A tryptophan on one of the target's helices marks this binding site, where aromatic side chains and prolines lie among arginines and acidic residues. The target is an AAA domain-containing protein from Microlunatus, possibly a single domain of it, and the binder is a 68-residue minibinder. All structures and effects here come from a prediction model, with no binding measured.

Target sequence: MSQTTADLILVTGPSGVGKSTVSQQIHDRLGGDWLLWQADLCQPRHHPIPTSLTPEQGLALEQRMFAANVDAIGAYLSNNWPVVAELTAMTAREADAIRRSATGRVMLVQLDCSPEALAAHLQLRDTPVPMDWAVTFYERWRGVTLPGAIRVDVTDKAPAEVVDRILHCWSGYETGRKPTTSTAGG

Starting binder: MTFEELAKEYEKKLDEDDKVVLARLTGFVMYKNAKNKGGSYNSDNFSDEELKEMFKEAKAKLEKWKKS

The two are predicted to dock like this:
């Protein structure tokens, strides 16, 4: 019996850590049928930032946007398109929801950098949120351990080096995984 | 006690996901209060006392959120 499954490499981390560059280069390296999903390009934006929302409405909005991204990625996976995706920093519960909806292998990549590097990156951006919030959010997210994720520090590293590390982890633990034709590989 | 000390002490009671949700709520509370100061980033420097008050609001909202 053969089974075709579509795999997911999911890059997550705070704003400013380089998720878009890393996910793009992973996609360029994998080639083939792999698709690229970059959440920042595909989600609604509010201008000005929704200060008219209560904190509860803001949290509900984030939940709706996360659910929409999971559904979109899942639609490609269920149609046998492997995906490299980037999503903003997430909770372990959110990561579990993605794993439960995926049909193939899922590798989560938590990108991390020094607080100083992150703050510097955020100062160069026209961000609608206060700097203290951005740094506070990053410090909280660094404490989250996404089950089964690899953590990759991007501080002072070229994107290609980061991508090399990620792809090494991808192929090193699953070299025996084959589409349907091997009975000797594991 | 500083805002940072209060936050760290409270967070000892939270699992890792609740810490992220708290940070999200704190951000929305802070952003609402930045609008009350004219909405510019130059007005976003909150005193420690202001941060503590906003954290207190975010904490209360987290507890309500966890029950829903």
């Amino acid at each position: 019996m053969s089974q075709t499954t579509a795999d997911l490499i999911l890059v997550t981390g705070p704003s400013g850590v380089g998720k878009s560059t890393v996910s793009q280069q992973i996609h360029d390296r994998l080639g083939g049928d792999w698709l690229l999903w970059q959440a920042d390009l595909c989600q609604p934006r509010h201008h000005p930032i929704p200060t008219s929302l209560t904190p509860e409405q803001g949290l509900a909005l984030e939940q709706r946007m996360f659910a929409a991204n999971v559904d979109a990625i899942g639609a490609y996976l269920s149609n046998n398109w492997p995906v490299v995706a980037e999503l903003t920093a997430m909770t372990a519960r959110e990561a579990d929801a993605i794993r439960r909806s995926a049909t193939g292998r899922v590798m989560l990549v938590q990108l991390d950098c020094s607080p100083e590097a992150l703050a510097a990156h955020l100062q160069l951006r026209d961000t609608p949120v206060p700097m203290d919030w951005a740094v506070t959010f990053y410090e909280r997210w660094r404490g989250v351990t996404l089950p089964g994720a690899i953590r990759v520090d991007v501080t002072d590293k070229a994107p290609a080096e980061v991508v090399d590390r990620i792809l090494h982890c991808w192929s090193g633990y699953e070299t025996g995984r084959k589409p349907t034709t091997s009975t000797a590989g594991g | 006690m500083t805002f940072e000390e209060l936050a760290k002490e409270y967070e000892k009671k939270l699992d890792e996901d609740d810490k992220v949700v708290l940070a999200r709520l704190t951000g929305f509370v802070m952003y609402k209060n930045a609008k009350n100061k004219g909405g510019s980033y130059n007005s976003d420097n909150f005193s420690d006392e202001e941060l503590k008050e906003m954290f207190k609001e975010a904490k209360a909202k987290l507890e309500k959120w966890k029950k829903s």

The binder's second helix runs across the site, from the target's T91 and V144, past F137 and W133, to L59 and P55. Its first helix reaches the target's R140, and its third meets E56. Each trial alters the best design so far, initially this starting sequence, and is compared with it.

The first trial is A23→M, in the second helix, where the alanine rests against the target's F137 and R140. The predicted effect is negative, and the substitution is dropped. The model cannot place this variant reliably, so whether methionine crowds its neighbors here remains unknown.

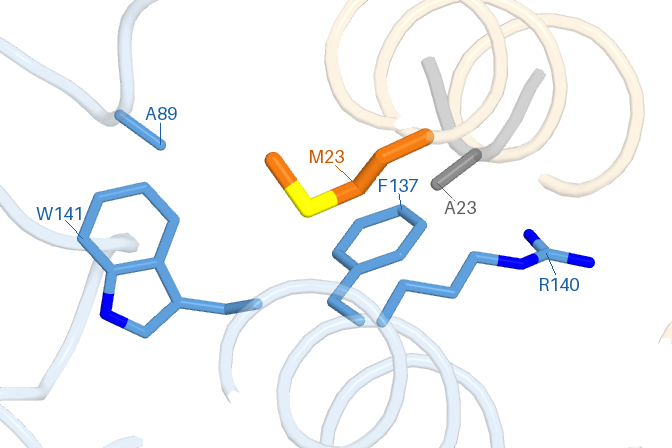
A23→M near the target's F137 and R140, with the old side chain gray, the new one orange and target residues blue. Only one of the repeated predictions is pictured each time, with dashes for its possible hydrogen bonds; the discussion ignores those that don't recur across predictions.

F46→V changes a binder loop residue that has no consistent contact with the target. The variant is predicted to bind worse, and its position on the target is uncertain. Contacts offer no explanation, though the large ring may support the binder's own fold.

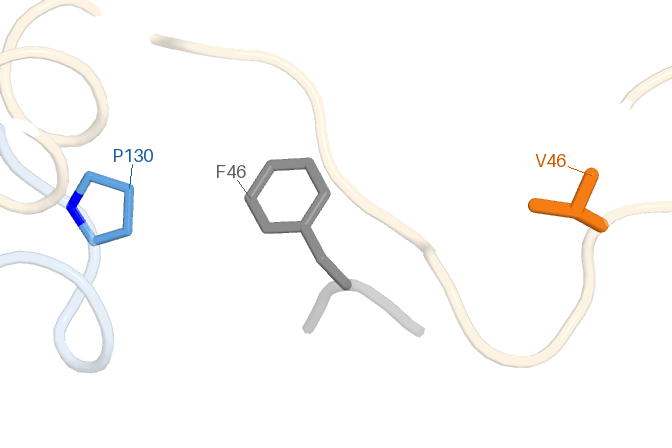
F46→V, overlaid on the earlier pose, with the target's P130.

Next comes L25→V/T26→A/Y31→G, all in the second helix. L25 lies against the target's P55 and L59, and T26 grazes W133. Y31 contacts I49, T51 and P128, and hydrogen-bonds to the P128 backbone. Predicted affinity falls, and no dependable arrangement emerges. Smaller side chains cover less surface, and glycine tends to weaken a helix, but the loss cannot be assigned to any one substitution.

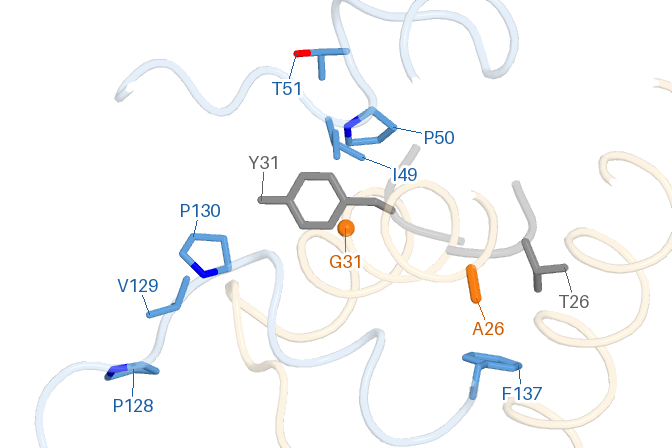
Y31→G and T26→A, with target residues including I49, T51 and P128.

E4→K reverses a charge in the first helix, at a position with no regular partner on the target. It is predicted to be tolerated, without gain, and is not kept. The lysine only brushes the target's V135, while the binder's V20 loses contact with W141 and its Y31 with T51. The new charge appears to find no counterpart.

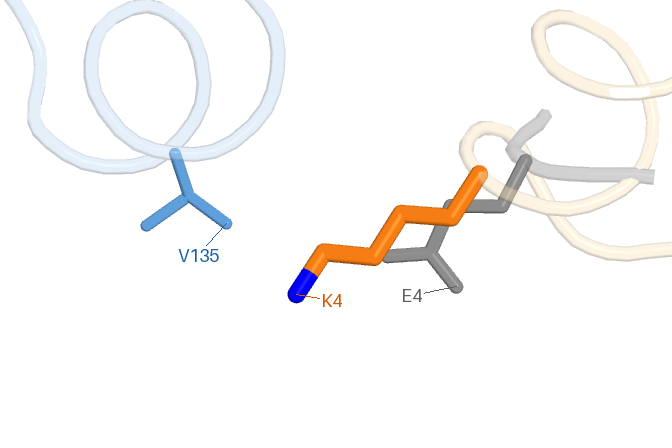
E4→K with the target's V135.

In the third helix, K61→Y replaces a lysine that touches the target's P55 and E56 and forms a salt bridge with the latter. Predicted affinity is about the same, so K61 stays. Tyrosine touches the same residues, and the binder's K64 takes over the salt bridge, which may compensate for the missing charge.

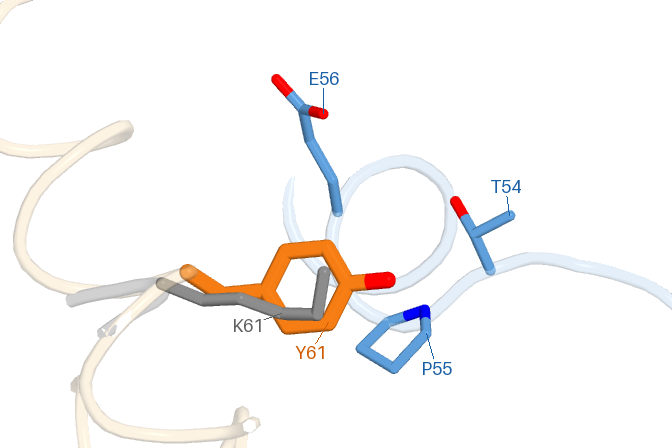
K61→Y beside the target's P55 and E56.

F28→Y adds a hydroxyl to a second-helix ring that sits on the target's P55, G58 and E62. The predicted effect is neutral, and phenylalanine is retained. Tyrosine keeps P55 and G58 but loses E62. Either ring seems suited to the shallow surface that a proline and a glycine provide.

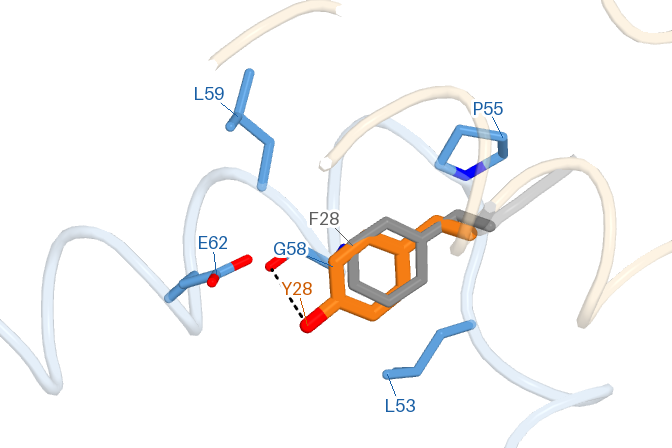
F28→Y among the target's P55, G58, L59 and E62.

The next trial combines E4→K/L22→F/K32→Y. Neither E4 nor the second helix's L22 has a settled target contact, and K32, farther along that helix, only skims P55. The set is predicted to be advantageous and becomes the best design so far. K4 now forms a salt bridge with the target's E139 and Y32 lies against L53, while F22 finds no partner. The binder's F3 gains contact with D132 and W133, and its D15 pairs with R93, although its V20, V21 and A23 lose contact with V144, L59 and R140, respectively. The new charge pairs and aromatic packing plausibly help, but no single substitution can be credited, and E4→K alone made little difference.

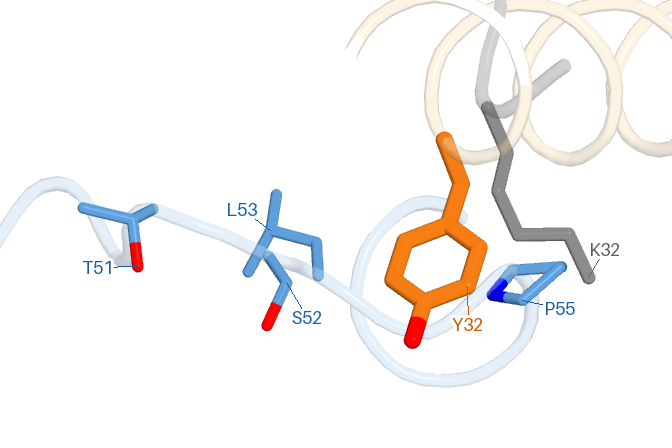
K32→Y beside the target's T51, S52, L53 and P55.

K19→L alters a second-helix lysine that lies along the target's R140. The predicted effect is strongly negative, leaving the binder without a trustworthy placement, and lysine stays. A flexible chain may be able to pack against arginine while turning its charge toward water, as a branched leucine cannot, but this is conjecture.

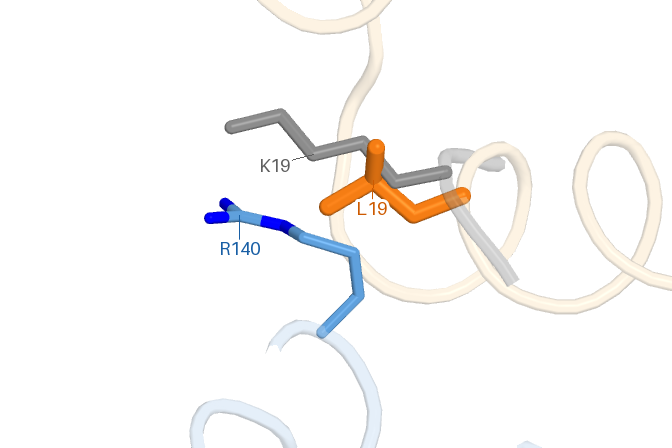
K19→L next to the target's R140.

N42→L replaces a loop asparagine that hydrogen-bonds to the backbone of the target's M131. Predicted affinity falls sharply, and the variant is set aside. Leucine cannot make that bond and hardly reaches M131. The binder's E16 gains a hydrogen bond to the T145 backbone, but its F3 loses D132 and T136, and its K19 loses R140. These wider changes suggest that the binder sits differently, perhaps because the loop depends on a polar residue here.

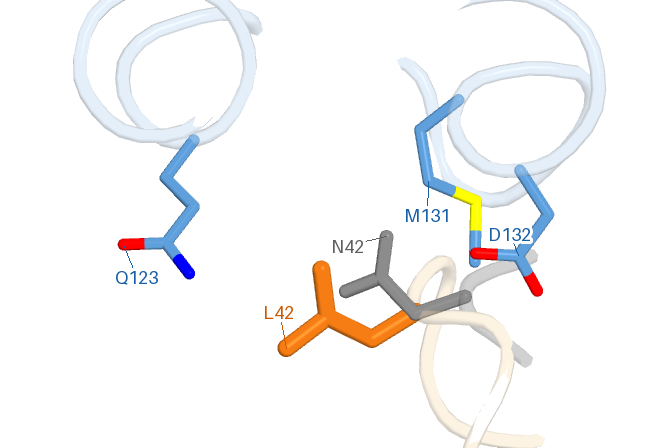
N42→L, with the old binder overlaid on the new pose, near the target's M131 and D132.

A23→M is now tried in the design carrying K4, F22 and Y32, where the alanine touches the target's F137 and has a backbone hydrogen bond to W133. This variant is predicted to bind far better and is carried forward. Methionine keeps the bond and packs against W133, T136 and F137, though the binder's N42 loses its bond to M131. A flexible, sulfur-containing chain suits aromatic surfaces and probably fills space that alanine leaves empty. Since the same substitution was unfavorable in the starting sequence, its value appears to depend on the earlier changes, perhaps through how they seat the helix.

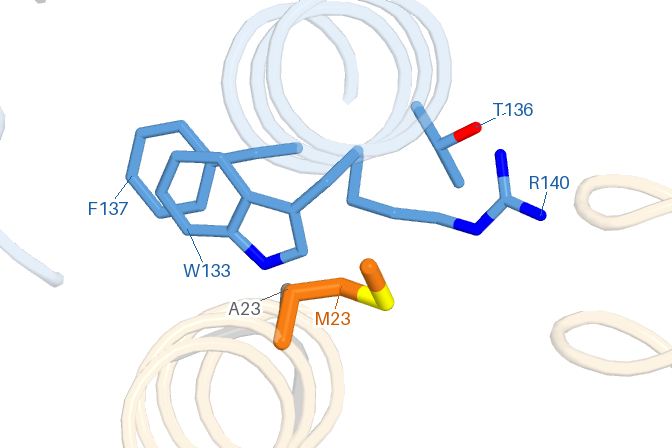
A23→M among the target's W133, T136, F137 and R140.

F3→Y/E11→A/F28→Q involves the first and second helices. F3 contacts the target's D132, W133 and T136, E11 forms a salt bridge with R140, and F28 covers P55, G58, L59 and E62. The combination scores far below the best design so far, and the model settles on no reliable complex. Losing the charge pair or the ring at 28 could be costly, as could the added hydroxyl at 3, but their effects cannot be separated.

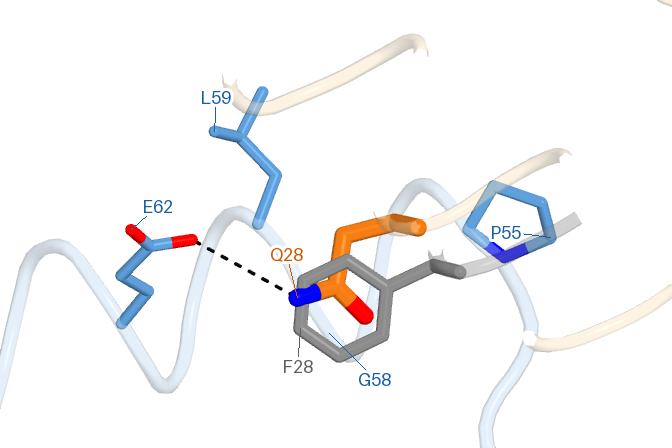
F28→Q with the target's P55, G58, L59 and E62.

Early in the second helix, D18→L removes an aspartate that pairs with the target's R93. The substitution is predicted to be very damaging and is discarded. Leucine makes no lasting contact, the binder's D15 and D17 lose interactions with R93, and its K4 loses the salt bridge to E139. New contacts from the binder's E16 to T145, and from its V20 to M90 and V144, do not compensate. The acidic cluster around R93 probably helps hold the binder in register.

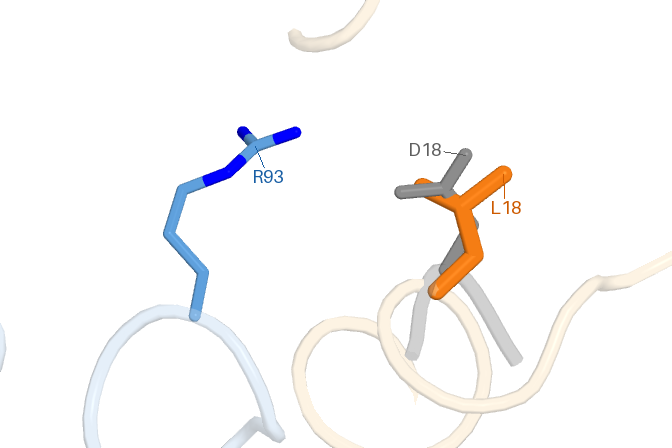
D18→L beside the target's R93.

F3→Q changes only the first-helix phenylalanine that rests on the target's D132, W133 and T136. Predicted affinity falls steeply, so F3 remains. Glutamine reaches T136 alone, suggesting that this position needs a broad nonpolar face against the tryptophan.

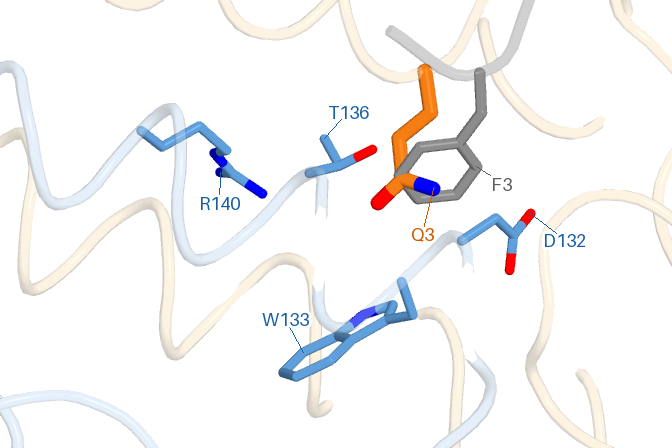
F3→Q near the target's D132, W133 and T136.

D17→A shortens a second-helix aspartate that contacts the target's T91, A92 and R93, hydrogen-bonds to the backbone of A92 and R93, and forms a salt bridge with the arginine. The predicted effect is negative and large, and aspartate is kept. Alanine merely grazes V144, and the binder's D15 and D18 lose their salt bridges to R93 too. A carboxylate is well suited to backbone NH groups at the start of a helix, and D17 likely anchors the whole acidic cluster this way.

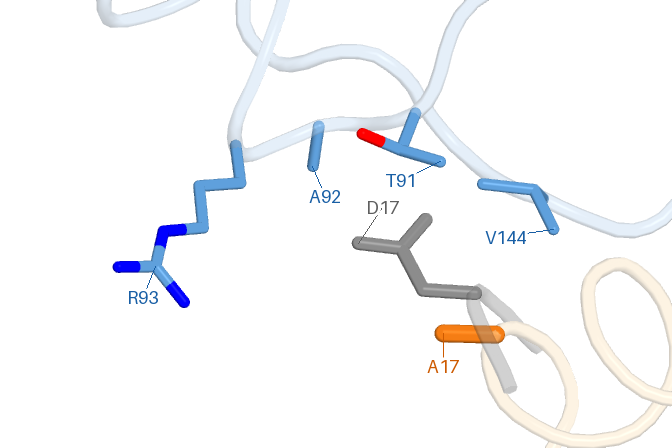
D17→A with the target's T91, A92, R93 and V144.

R24→M replaces an arginine in the middle of the second helix, which lies against the target's L59 and F137, pairs with E62 and hydrogen-bonds to the A89 backbone. The variant is predicted to bind much worse and is not adopted. The binder takes a different pose, with methionine against the target's W37, Q38 and C42. Methionine can mimic arginine's greasy stem but not its charged tip, which presumably helps fix the binder's position.

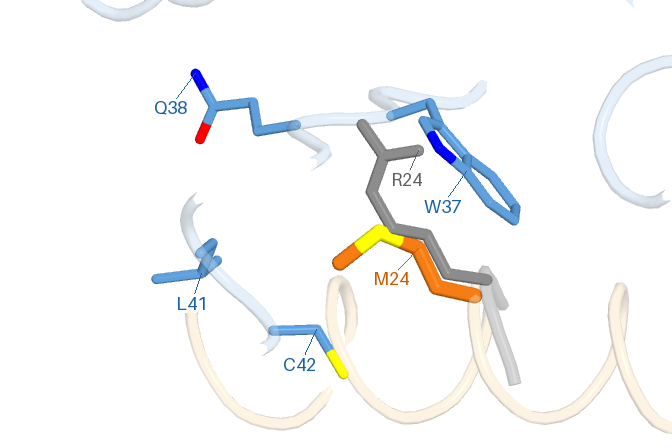
R24→M, with the old binder overlaid on the new pose, near the target's W37, Q38, L41 and C42.

G39→V adds a side chain at a binder loop position that makes no steady contact. Predicted affinity rises, and the substitution is kept. Valine also stays clear of the target, while the binder's K4 gains a backbone hydrogen bond with R140. A stiffer loop might be responsible, but the local contacts do not account for the gain.

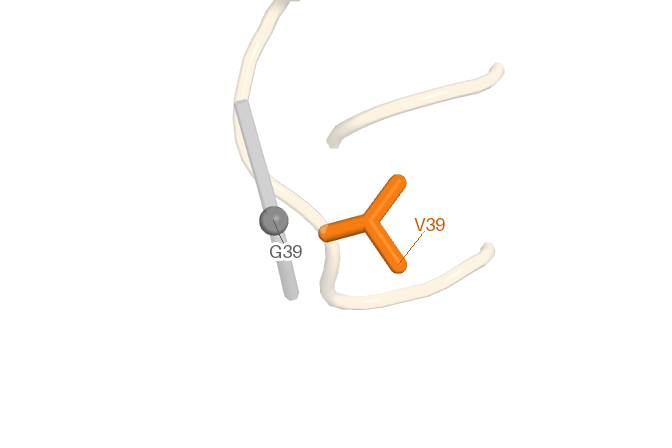
G39→V, with no target residue close enough to be drawn.

The best design overall carries E4→K/L22→F/A23→M/K32→Y/G39→V. It is predicted to bind far better than the start, with a confidently modelled interface.

Final binder: MTFKELAKEYEKKLDEDDKVVFMRLTGFVMYYNAKNKGVSYNSDNFSDEELKEMFKEAKAKLEKWKKS

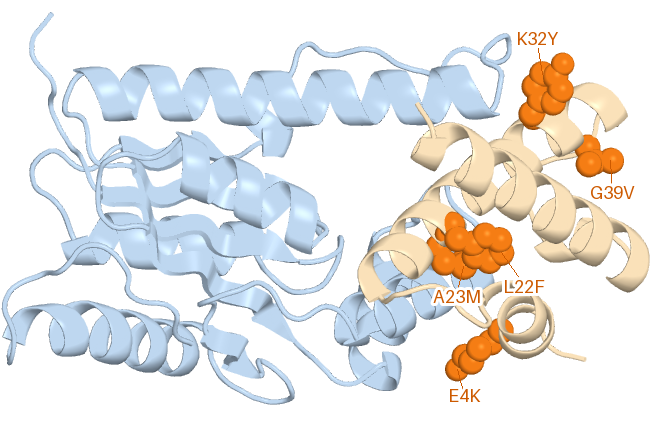
The final complex, with the target pale blue, the binder pale orange and side chains that differ from the start as orange spheres.

The predictions favor a binder that covers the target's W133, T136 and F137 with nonpolar side chains: phenylalanine at binder position 3 and, in the company of K4, F22 and Y32, methionine at 23. Around the target's P55, they accept either phenylalanine or tyrosine at 28, with the binder's Y32 alongside on L53, although that tyrosine's own contribution is untested.

Polar anchors appear just as important. The models favor aspartates at binder positions 17 and 18 near the target's R93, and arginine at 24 to reach the A89 backbone and an acidic partner, E62 or, in the final model, E94. The binder's K4 pairs with E139, and its E11 and K19 meet R140. The predictions argue against nonpolar replacements for the binder's D17, D18, K19, R24 or N42, against glutamine at 3, and against assuming that loop residues such as F46 are free to change because they lack target contacts.